The binder covers a surface of TsaE, a tRNA threonylcarbamoyladenosine biosynthesis protein from Dethiobacter alkaliphilus, made up of an exposed β-strand edge and neighbouring helices and loops that carry leucines, a tyrosine and several glutamates. The starting design, a 65-residue minibinder, pairs its fourth strand with that edge, sets arginines against the glutamates and rests its N-terminal loop on the tyrosine.

Target sequence: MEHVIYTHSEEETEQVAAELGKSLFPGAVVLLQGDLGAGKTVFARGVGQGLGVATHIQSPTFTLMNAHQGRIPFYHFDLYRLESEEELFELGMEEYLDGDGVSLLEWAEKFPEYFTLPVLQVTIEVLSATKRRLVLRAEAGPYEQVITALAAGGTKR

Starting binder: RRLFRFPGDGEAEILDATETRLIVRRIIRRSPRPGRLNLSANLIFEKEGDEWVLVQIQLFLYRNQ

Computed backbone of the complex, before any changes:
Amino acid sequence: MEHVIYTHSEEETEQVAAELGKSLFPGAVVLLQGDLGAGKTVFARGVGQGLGVATHIQSPTFTLMNAHQGRIPFYHFDLYRLESEEELFELGMEEYLDGDGVSLLEWAEKFPEYFTLPVLQVTIEVLSATKRRLVLRAEAGPYEQVITALAAGGTKR
Amino acid sequence: RRLFRFPGDGEAEILDATETRLIVRRIIRRSPRPGRLNLSANLIFEKEGDEWVLVQIQLFLYRNQ
Repeated sequence: MEHVIYTHSEEETEQVAAELGKSLFPGAVVLLQGDLGAGKTVFARGVGQGLGVATHIQSPTFTLMNAHQGRIPFYHFDLYRLESEEELFELGMEEYLDGDGVSLLEWAEKFPEYFTLPVLQVTIEVLSATKRRLVLRAEAGPYEQVITALAAGGTKR
Repeated sequence: RRLFRFPGDGEAEILDATETRLIVRRIIRRSPRPGRLNLSANLIFEKEGDEWVLVQIQLFLYRNQ
């Protein structure tokens, strides 16, 4: 299942991400992809807002993960500095992915064979200085309800 | 919880403390071997009423030269 949303500002991108965050569920895994400067941090901040996270969402230097408390535990990973799948296993990443928090992962495309189904894939494409194309993709399963809710949102249109 | 709870690893250091906020640093994994992954954590507490509540955990990577 695939859904495409266009946004015209950082604020709009953050709002779409917040609506997504409201629909996420315990154990959800979101893989966030995009070029440098595409808006991944803006999107991550929106997801945190939709989960009710009150703590500030940042990407400190050398951070592997920030754990926040919303209505569901929110784990924001940045895998940029990991060098191998062996390190993912050493860190016990599967306990987060199989657990009952929400995991949002940047740079997960570095380890494509590690992430088994099901996941929600979000790709941010830069169309212009202010315009983005958000591509949400998932195979059949619990993420279809999340995508459908986002697409069918009344006042969000 | 392998990333947050490593028995016996607990060197702890207070990085910041105010009337309402406490940041504690813990070493989660330390290896002297070059290139091995090391982990530390900042545990961030905020005061809610008379209780300290853990509100955020930050995990940091570093490697020895």

Every structure and every effect on binding described here is computed, not measured. Each mutant is made from the best design so far and compared with it.

## Mutant 1: Q56A/L59F

The predicted consequence of Q56A/L59F for complex formation is a loss. On the binder's fourth strand, Gln56 lies against target Thr55 and His68 and hydrogen-bonds to Asn66, whereas alanine only grazes Ala67 and His68. Binder Phe59 keeps the leucine's backbone bonds to target Leu64 and Met65 and its packing on Met65. Either the missing amide or the bulkier ring could be responsible.

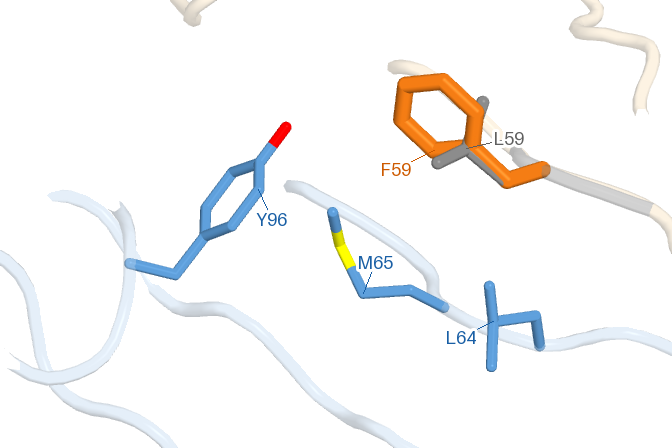
L59F beside target Leu64, Met65 and Tyr96, with the old side chain gray, the new one orange and target residues blue. In every panel, a dashed line is a polar contact in that particular model; some don't hold up in repeat predictions, and the text doesn't count them.

## Mutant 2: F4Y/R36K

F4Y/R36K against the best design so far is a tie in predicted binding. Binder Phe4 rests on target Ala67 and Tyr96, while tyrosine merely brushes Tyr96. In another binder loop, Lys36 gives up the salt bridge from Arg36 to target Glu90. These contacts appear dispensable here, but a tie is not carried forward.

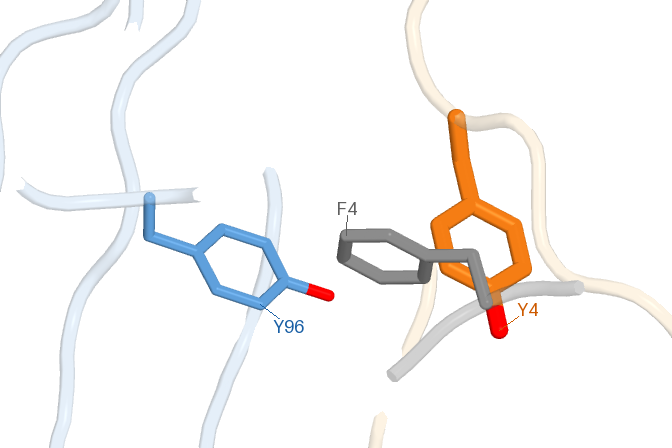
F4Y near target Tyr96, with the old binder laid onto the new pose.

## Mutant 3: R1P/R63L

With R1P/R63L, the binder's modelled hold on the target is looser. Neither residue at binder position 1 has a steady partner. Binder Arg63, just past the fourth strand, hydrogen-bonds to the backbone of target Arg81 and forms salt bridges with Glu83 and Glu87, all of which leucine forfeits. Removing a cation from this acidic patch is the likelier cause, though it is not tested alone.

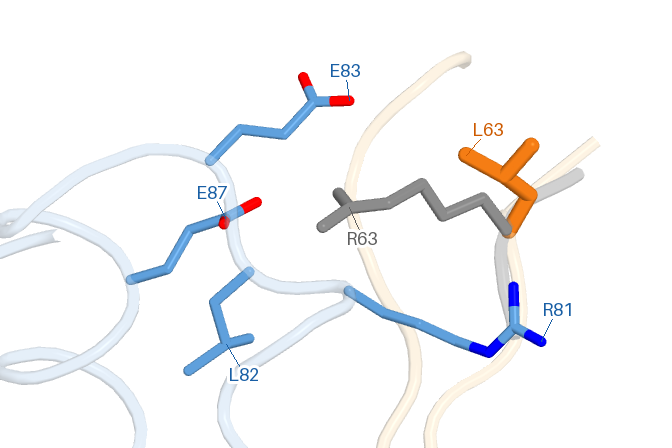
R63L with target Arg81, Leu82, Glu83 and Glu87.

## Mutant 4: V55F/Q56T

V55F/Q56T counts as a predicted loser for binding the target. Binder Phe55 lies on target Thr55 as valine does. Binder Thr56 trades the glutamine's contacts with target Thr55, Asn66 and His68 for a hydrogen bond to the Ala67 backbone, and binder Leu61 slips off target Leu82. Threonine may lack the necessary reach, although the two substitutions are not separated.

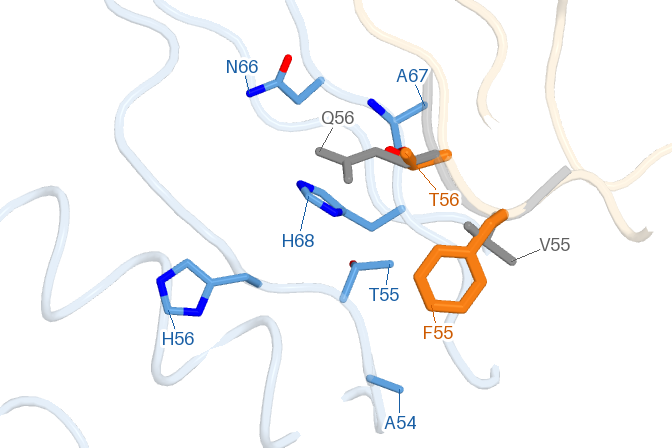
V55F/Q56T among target Thr55, Asn66, Ala67 and His68.

## Mutant 5: R2K/L59F

For complex formation, R2K/L59F brings a large computed loss. Beforehand, binder Arg2 only skims target Glu95, while binder Leu59 sits in the middle of the strand pairing. The mutant cannot be placed reliably on the target, so its contacts offer no explanation. The recurrence of L59F casts suspicion on the ring without proving the case.

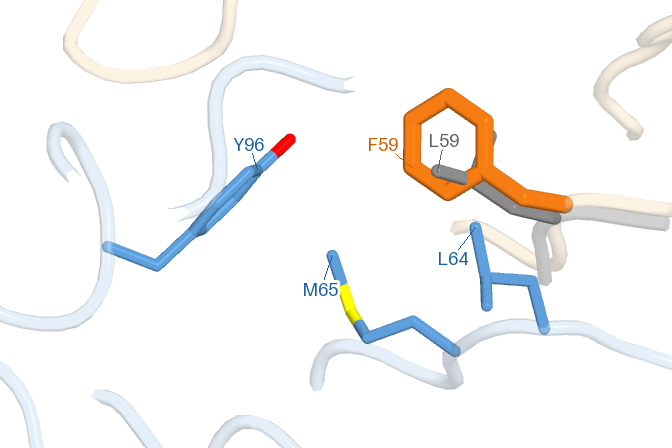
L59F with target Leu64, Met65 and Tyr96.

## Mutant 6: R36H/L59Y

Between R36H/L59Y and the best design so far, the predicted advantage goes to the existing design. The substitutions replace the binder arginine that pairs with target Glu90 and the leucine that rests on target Met65. The new pose is too uncertain to read. Since position 36 has already lost its salt bridge in a tie, an ill-fitting aromatic at 59 is the more plausible cause.

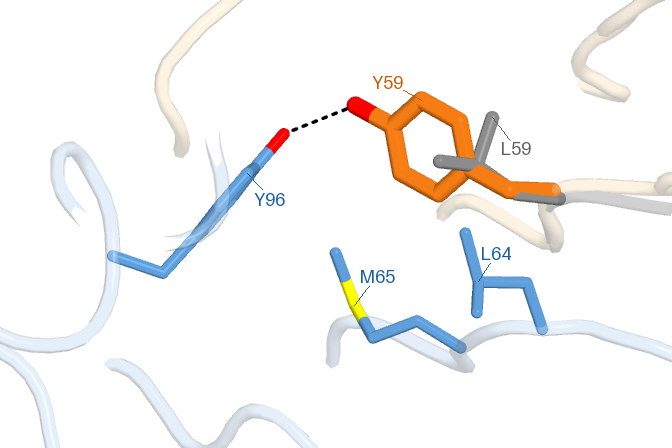
L59Y with target Leu64, Met65 and Tyr96.

## Mutant 7: L59G/F60M

L59G/F60M leaves the expected hold on the target far looser. Binder Leu59 and Phe60 originally cover target Met65 and Thr63, respectively, and no dependable arrangement emerges for the mutant. Glycine removes a side chain and favors β-structure poorly, so it may undermine the paired strand, but F60M could contribute too.

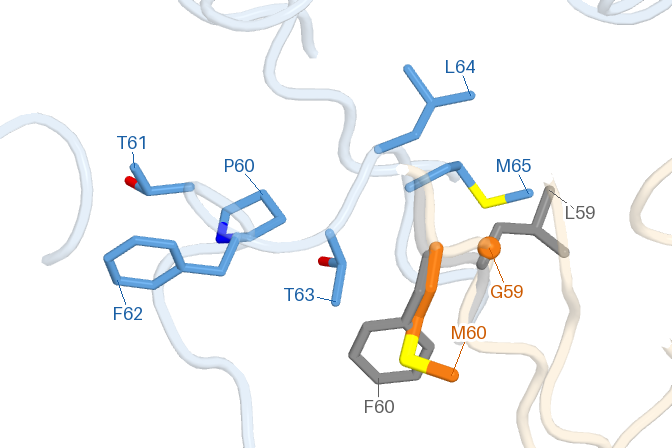
L59G/F60M along target Pro60 through Met65.

## Mutant 8: F4M/V55F

F4M/V55F is best called neutral for predicted binding. Binder Met4 leaves target Tyr96, keeps Ala67 and extends over His68, Gln69 and Pro73, while binder Arg2 picks up target Pro26, Gln69 and Pro73. Binder Phe55 again lies on target Thr55. The N-terminal loop seems able to adopt different arrangements of similar worth.

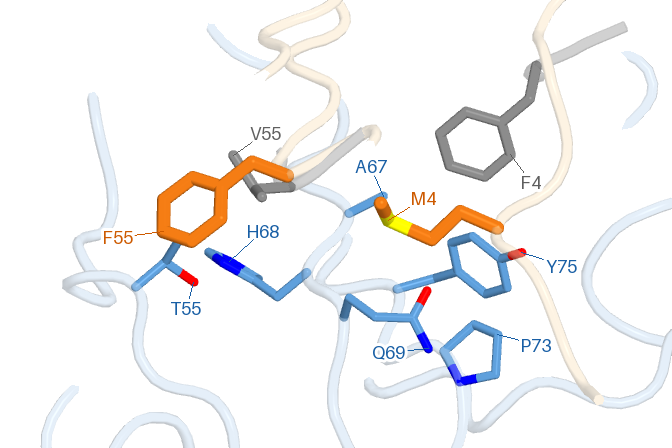
F4M/V55F near target Thr55, Ala67, His68, Gln69 and Pro73, with the old binder superposed on the new pose.

## Mutant 9: V55E

V55E makes no appreciable difference to modelled complex formation. Binder Val55 leans on target Thr55, whereas Glu55 makes a backbone-to-backbone hydrogen bond with target Gln69. One contact may offset the other, and the position does not seem to require a nonpolar side chain. The starting design remains the best so far.

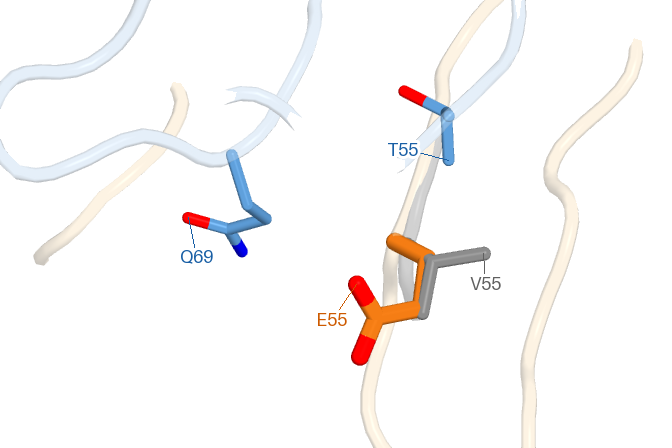
V55E with target Thr55 and Gln69.

## Mutant 10: R5F

R5F against the best design so far gives a large predicted advantage to the mutant, which is carried forward. Binder Arg5 has no lasting target contact, and Phe5 only grazes target Tyr96, too little to explain the result directly. Elsewhere, binder Arg1 now settles on target Pro26 and Pro73 and makes a backbone hydrogen bond to Gln69. Exchanging a charge for a ring may help seat the whole N-terminal loop.

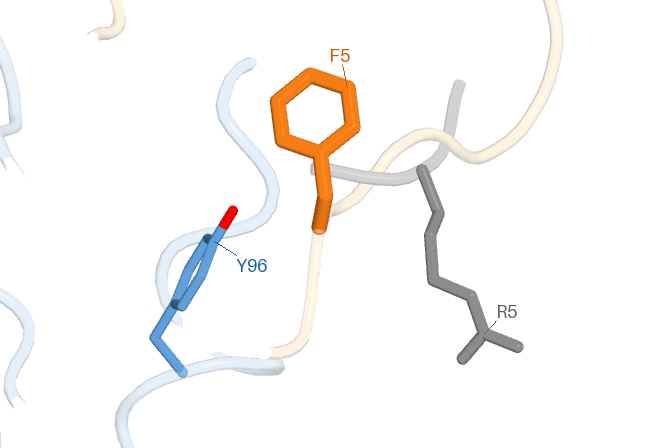
R5F near target Tyr96, with the old binder overlaid on the new pose.

## Mutant 11: E11P

After E11P, the computed hold is neither tighter nor looser. Position 11 lies on the binder's first strand, where neither glutamate nor proline engages the target steadily. Proline often disturbs strands, but it appears tolerated at this site outside the interface.

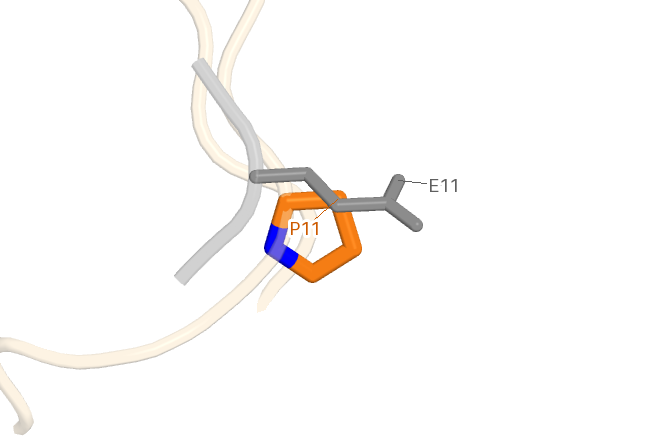
E11P, with no target residue near enough to be drawn.

## Mutant 12: L39F

L39F rates as neutral for predicted binding. On the binder's third strand, Leu39 meets target Leu91, and phenylalanine reaches Leu64 as well. A ring is chemically compatible with these leucines, yet the added contact brings no evident benefit, and the binder keeps Leu39.

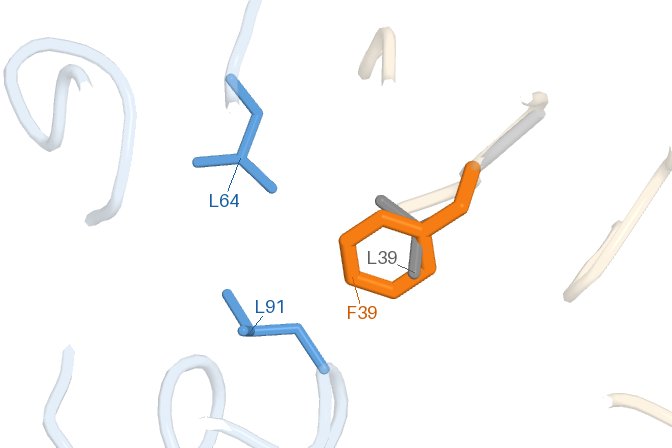
L39F with target Leu64 and Leu91.

## Mutant 13: L59M/L61M

The computed consequence of L59M/L61M for complex formation is a gain, and both substitutions join R5F. Like the leucines before them, binder Met59 pairs with and packs against target Leu64 and Met65, and binder Met61 bonds to the backbone of target Phe62 while touching Leu64, Arg81 and Leu82. Binder Ile57 loses contact with target Met65. The contacts thus leave the gain unexplained. Flexible, unbranched side chains may fit the same surface more comfortably, but neither can be credited alone.

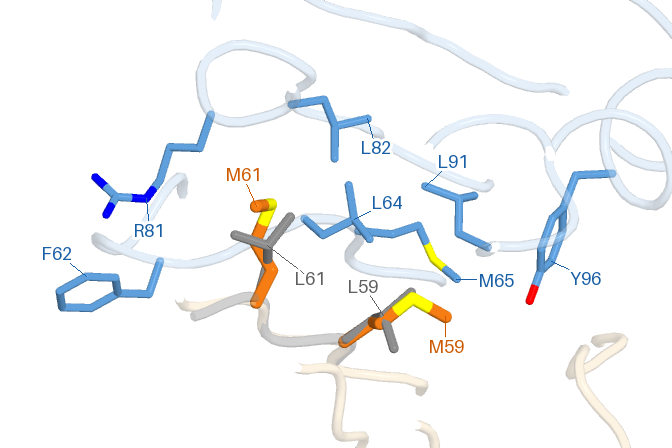
L59M/L61M among target Phe62, Leu64, Met65, Arg81 and Leu82.

## Mutant 14: R1S

R1S and the best design so far tie in modelled binding. Binder Arg1 lies across target Pro26, Pro73 and Asp100, forming a salt bridge with the last. Serine retains only the backbone hydrogen bond to target Gln69. The arginine side chain therefore seems to add little, as is common for exposed ion pairs at a chain end.

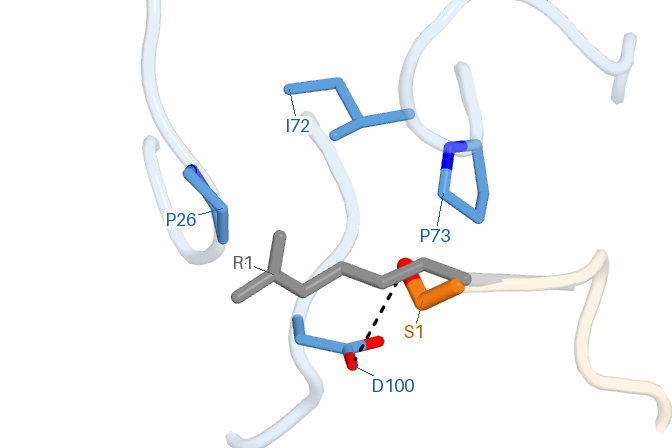
R1S with target Pro26, Ile72, Pro73 and Asp100.

## Mutant 15: F4Y/M61D

With F4Y/M61D, the predicted hold stays about the same. Binder Tyr4 preserves the phenylalanine's backbone bond to target Tyr75 and its packing on Glu95 and Tyr96, and adds hydrogen bonds to those two. Binder Asp61 loses the methionine's backbone bond and packing, scarcely reaching target Phe62 and Leu64. A gain at one site may mask a loss at the other, though contacts also shift elsewhere. Neither substitution is kept.

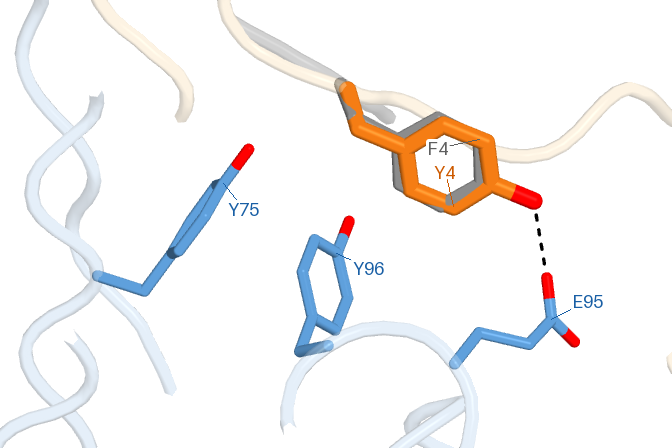
F4Y with target Tyr75, Glu95 and Tyr96.

## Mutant 16: L39F

L39F, now made alongside the two methionines, is a heavy loser for predicted binding. Binder Phe39 keeps the leucine's contact with target Leu91 and adds Leu64 and Glu90, while binder Arg1 loses packing on target Pro26 and Asp100, and binder Leu3 leaves target His68. The same substitution is neutral before L59M/L61M, so the ring may crowd the methionines around target Leu64.

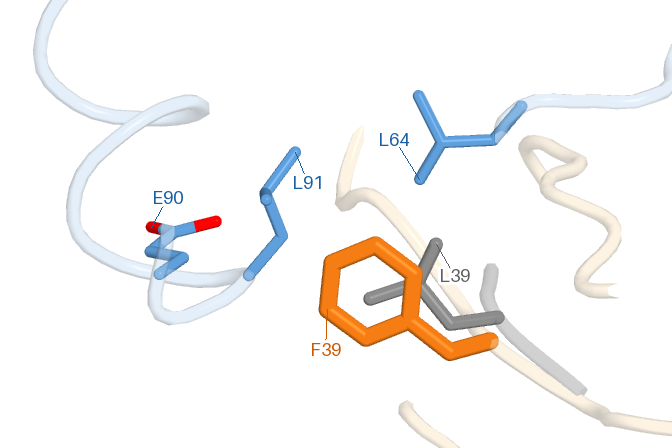
L39F with target Leu64, Glu90 and Leu91.

## Mutant 17: R2L

R2L results in a predicted loss for complex formation. Binder Arg2 lightly touches target Gln69, Pro73 and Tyr75, whereas leucine beds down on Ala67, His68, Gln69 and Pro73. That patch otherwise belongs to binder Leu3, and the loop rearranges, drawing binder Arg1 off target Pro26, Pro73 and Asp100. The new leucine may compete with its neighbour and pull the loop into a poorer register.

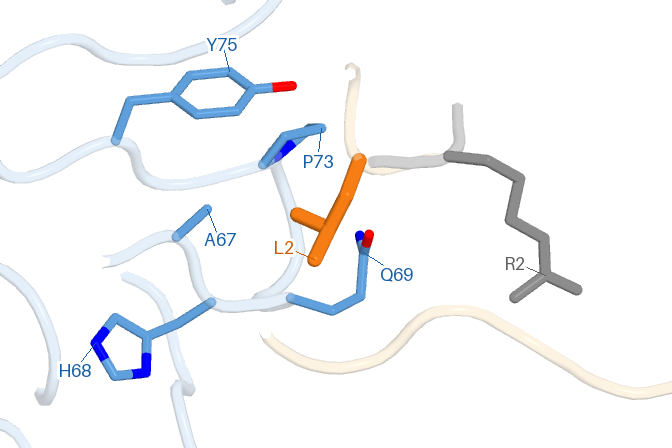
R2L near target Ala67, His68, Gln69, Pro73 and Tyr75, with the old binder laid onto the new pose.

## Mutant 18: R2L/M61R

Against R2L/M61R, the best design so far has a large computed advantage. Binder Leu2 occupies the same patch as in the preceding mutant. Binder Arg61 still touches target Leu64 and gains a hydrogen bond to the Arg81 backbone and a salt bridge with Glu87, but gives up the backbone pairing with Phe62 and the packing on Arg81 and Leu82. The loss exceeds that of R2L alone, suggesting that the new polar contacts do not repay those sacrificed.

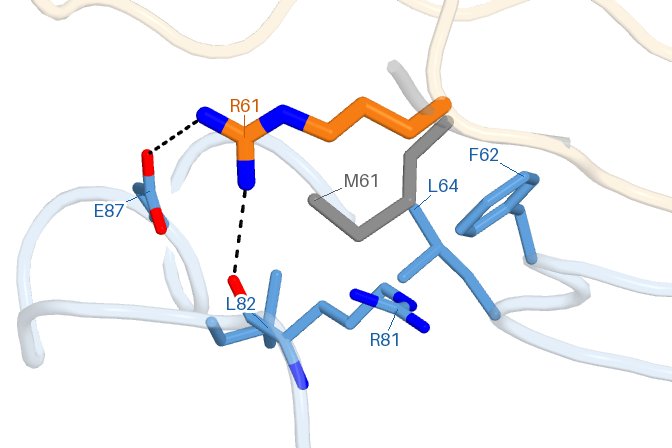
M61R with target Phe62, Leu64, Arg81, Leu82 and Glu87.

## Mutant 19: R1S/R2L

R1S/R2L loosens the modelled hold on the target. Binder Ser1 exchanges the arginine's contacts for glancing ones with target Gln69, Pro73 and Tyr75. Binder Leu2 again covers target Ala67, His68, Gln69 and Pro73, while binder Leu3 loses its packing on the first two and its backbone bond to the third. Since R1S alone is neutral, the displacement caused by R2L is the probable explanation.

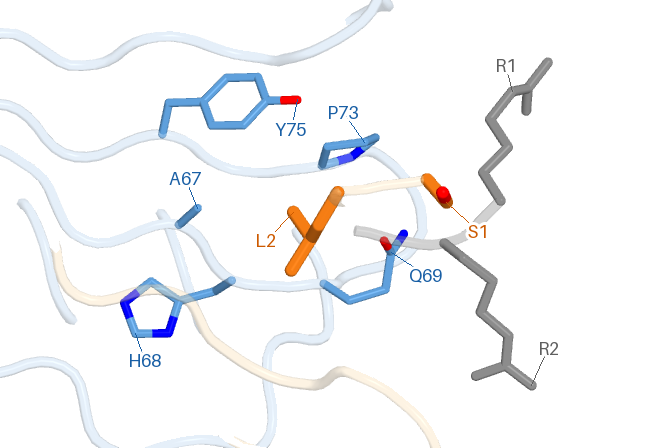
R1S/R2L near target Ala67, His68, Gln69, Pro73 and Tyr75, with the old binder superposed on the new pose.

## The resulting design

The best design overall is mutant 13, which carries R5F/L59M/L61M. It is predicted to bind far better than the start, and its interface is modelled with confidence.

Final binder: RRLFFFPGDGEAEILDATETRLIVRRIIRRSPRPGRLNLSANLIFEKEGDEWVLVQIQMFMYRNQ

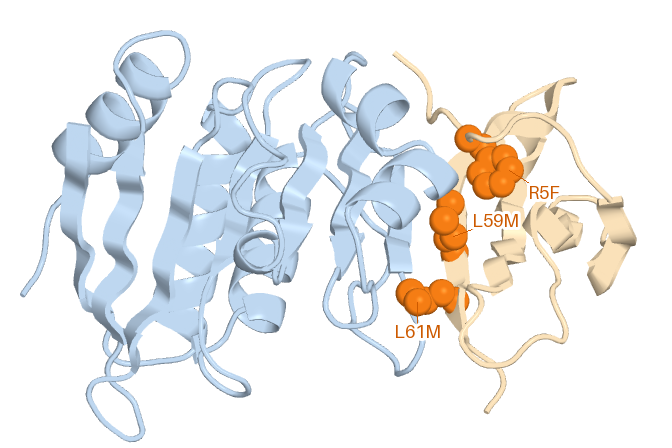
The whole final complex, with the target pale blue, the binder pale orange and side chains that differ from the start as orange spheres.

The predictions favor a binder that extends the target's sheet, with backbone bonds from binder positions 55, 57, 59 and 61 to target Gln69, Ala67, Met65, Leu64 and Phe62. Positions 59 and 61 do best with flexible nonpolar side chains, methionine at both outperforming leucine. Position 55 is permissive, while glutamine appears preferable to shorter residues at 56. At the acidic flank, binder Arg63 seems worth keeping against target Glu83 and Glu87, and binder Arg29 pairs with target Glu90, though its contribution is untested.

In the binder's N-terminal loop, the favored arrangement places Leu3 on the patch around target Ala67 and Pro73, and Phe4 and Phe6 on target Glu95 and Tyr96. Phenylalanine at binder position 5 gives the largest predicted gain, apparently indirectly, whereas position 1 accepts serine in place of arginine.

The predictions argue against leucine at binder position 2, arginine at 61 (seen only with that leucine), and phenylalanine at 39 once the methionines are present. Aromatics and glycine at 59 also accompany losses every time, although always with a second substitution. On this surface, the computed preference is for an intact strand pairing and a well-seated loop, and extra contacts that disturb either are best avoided.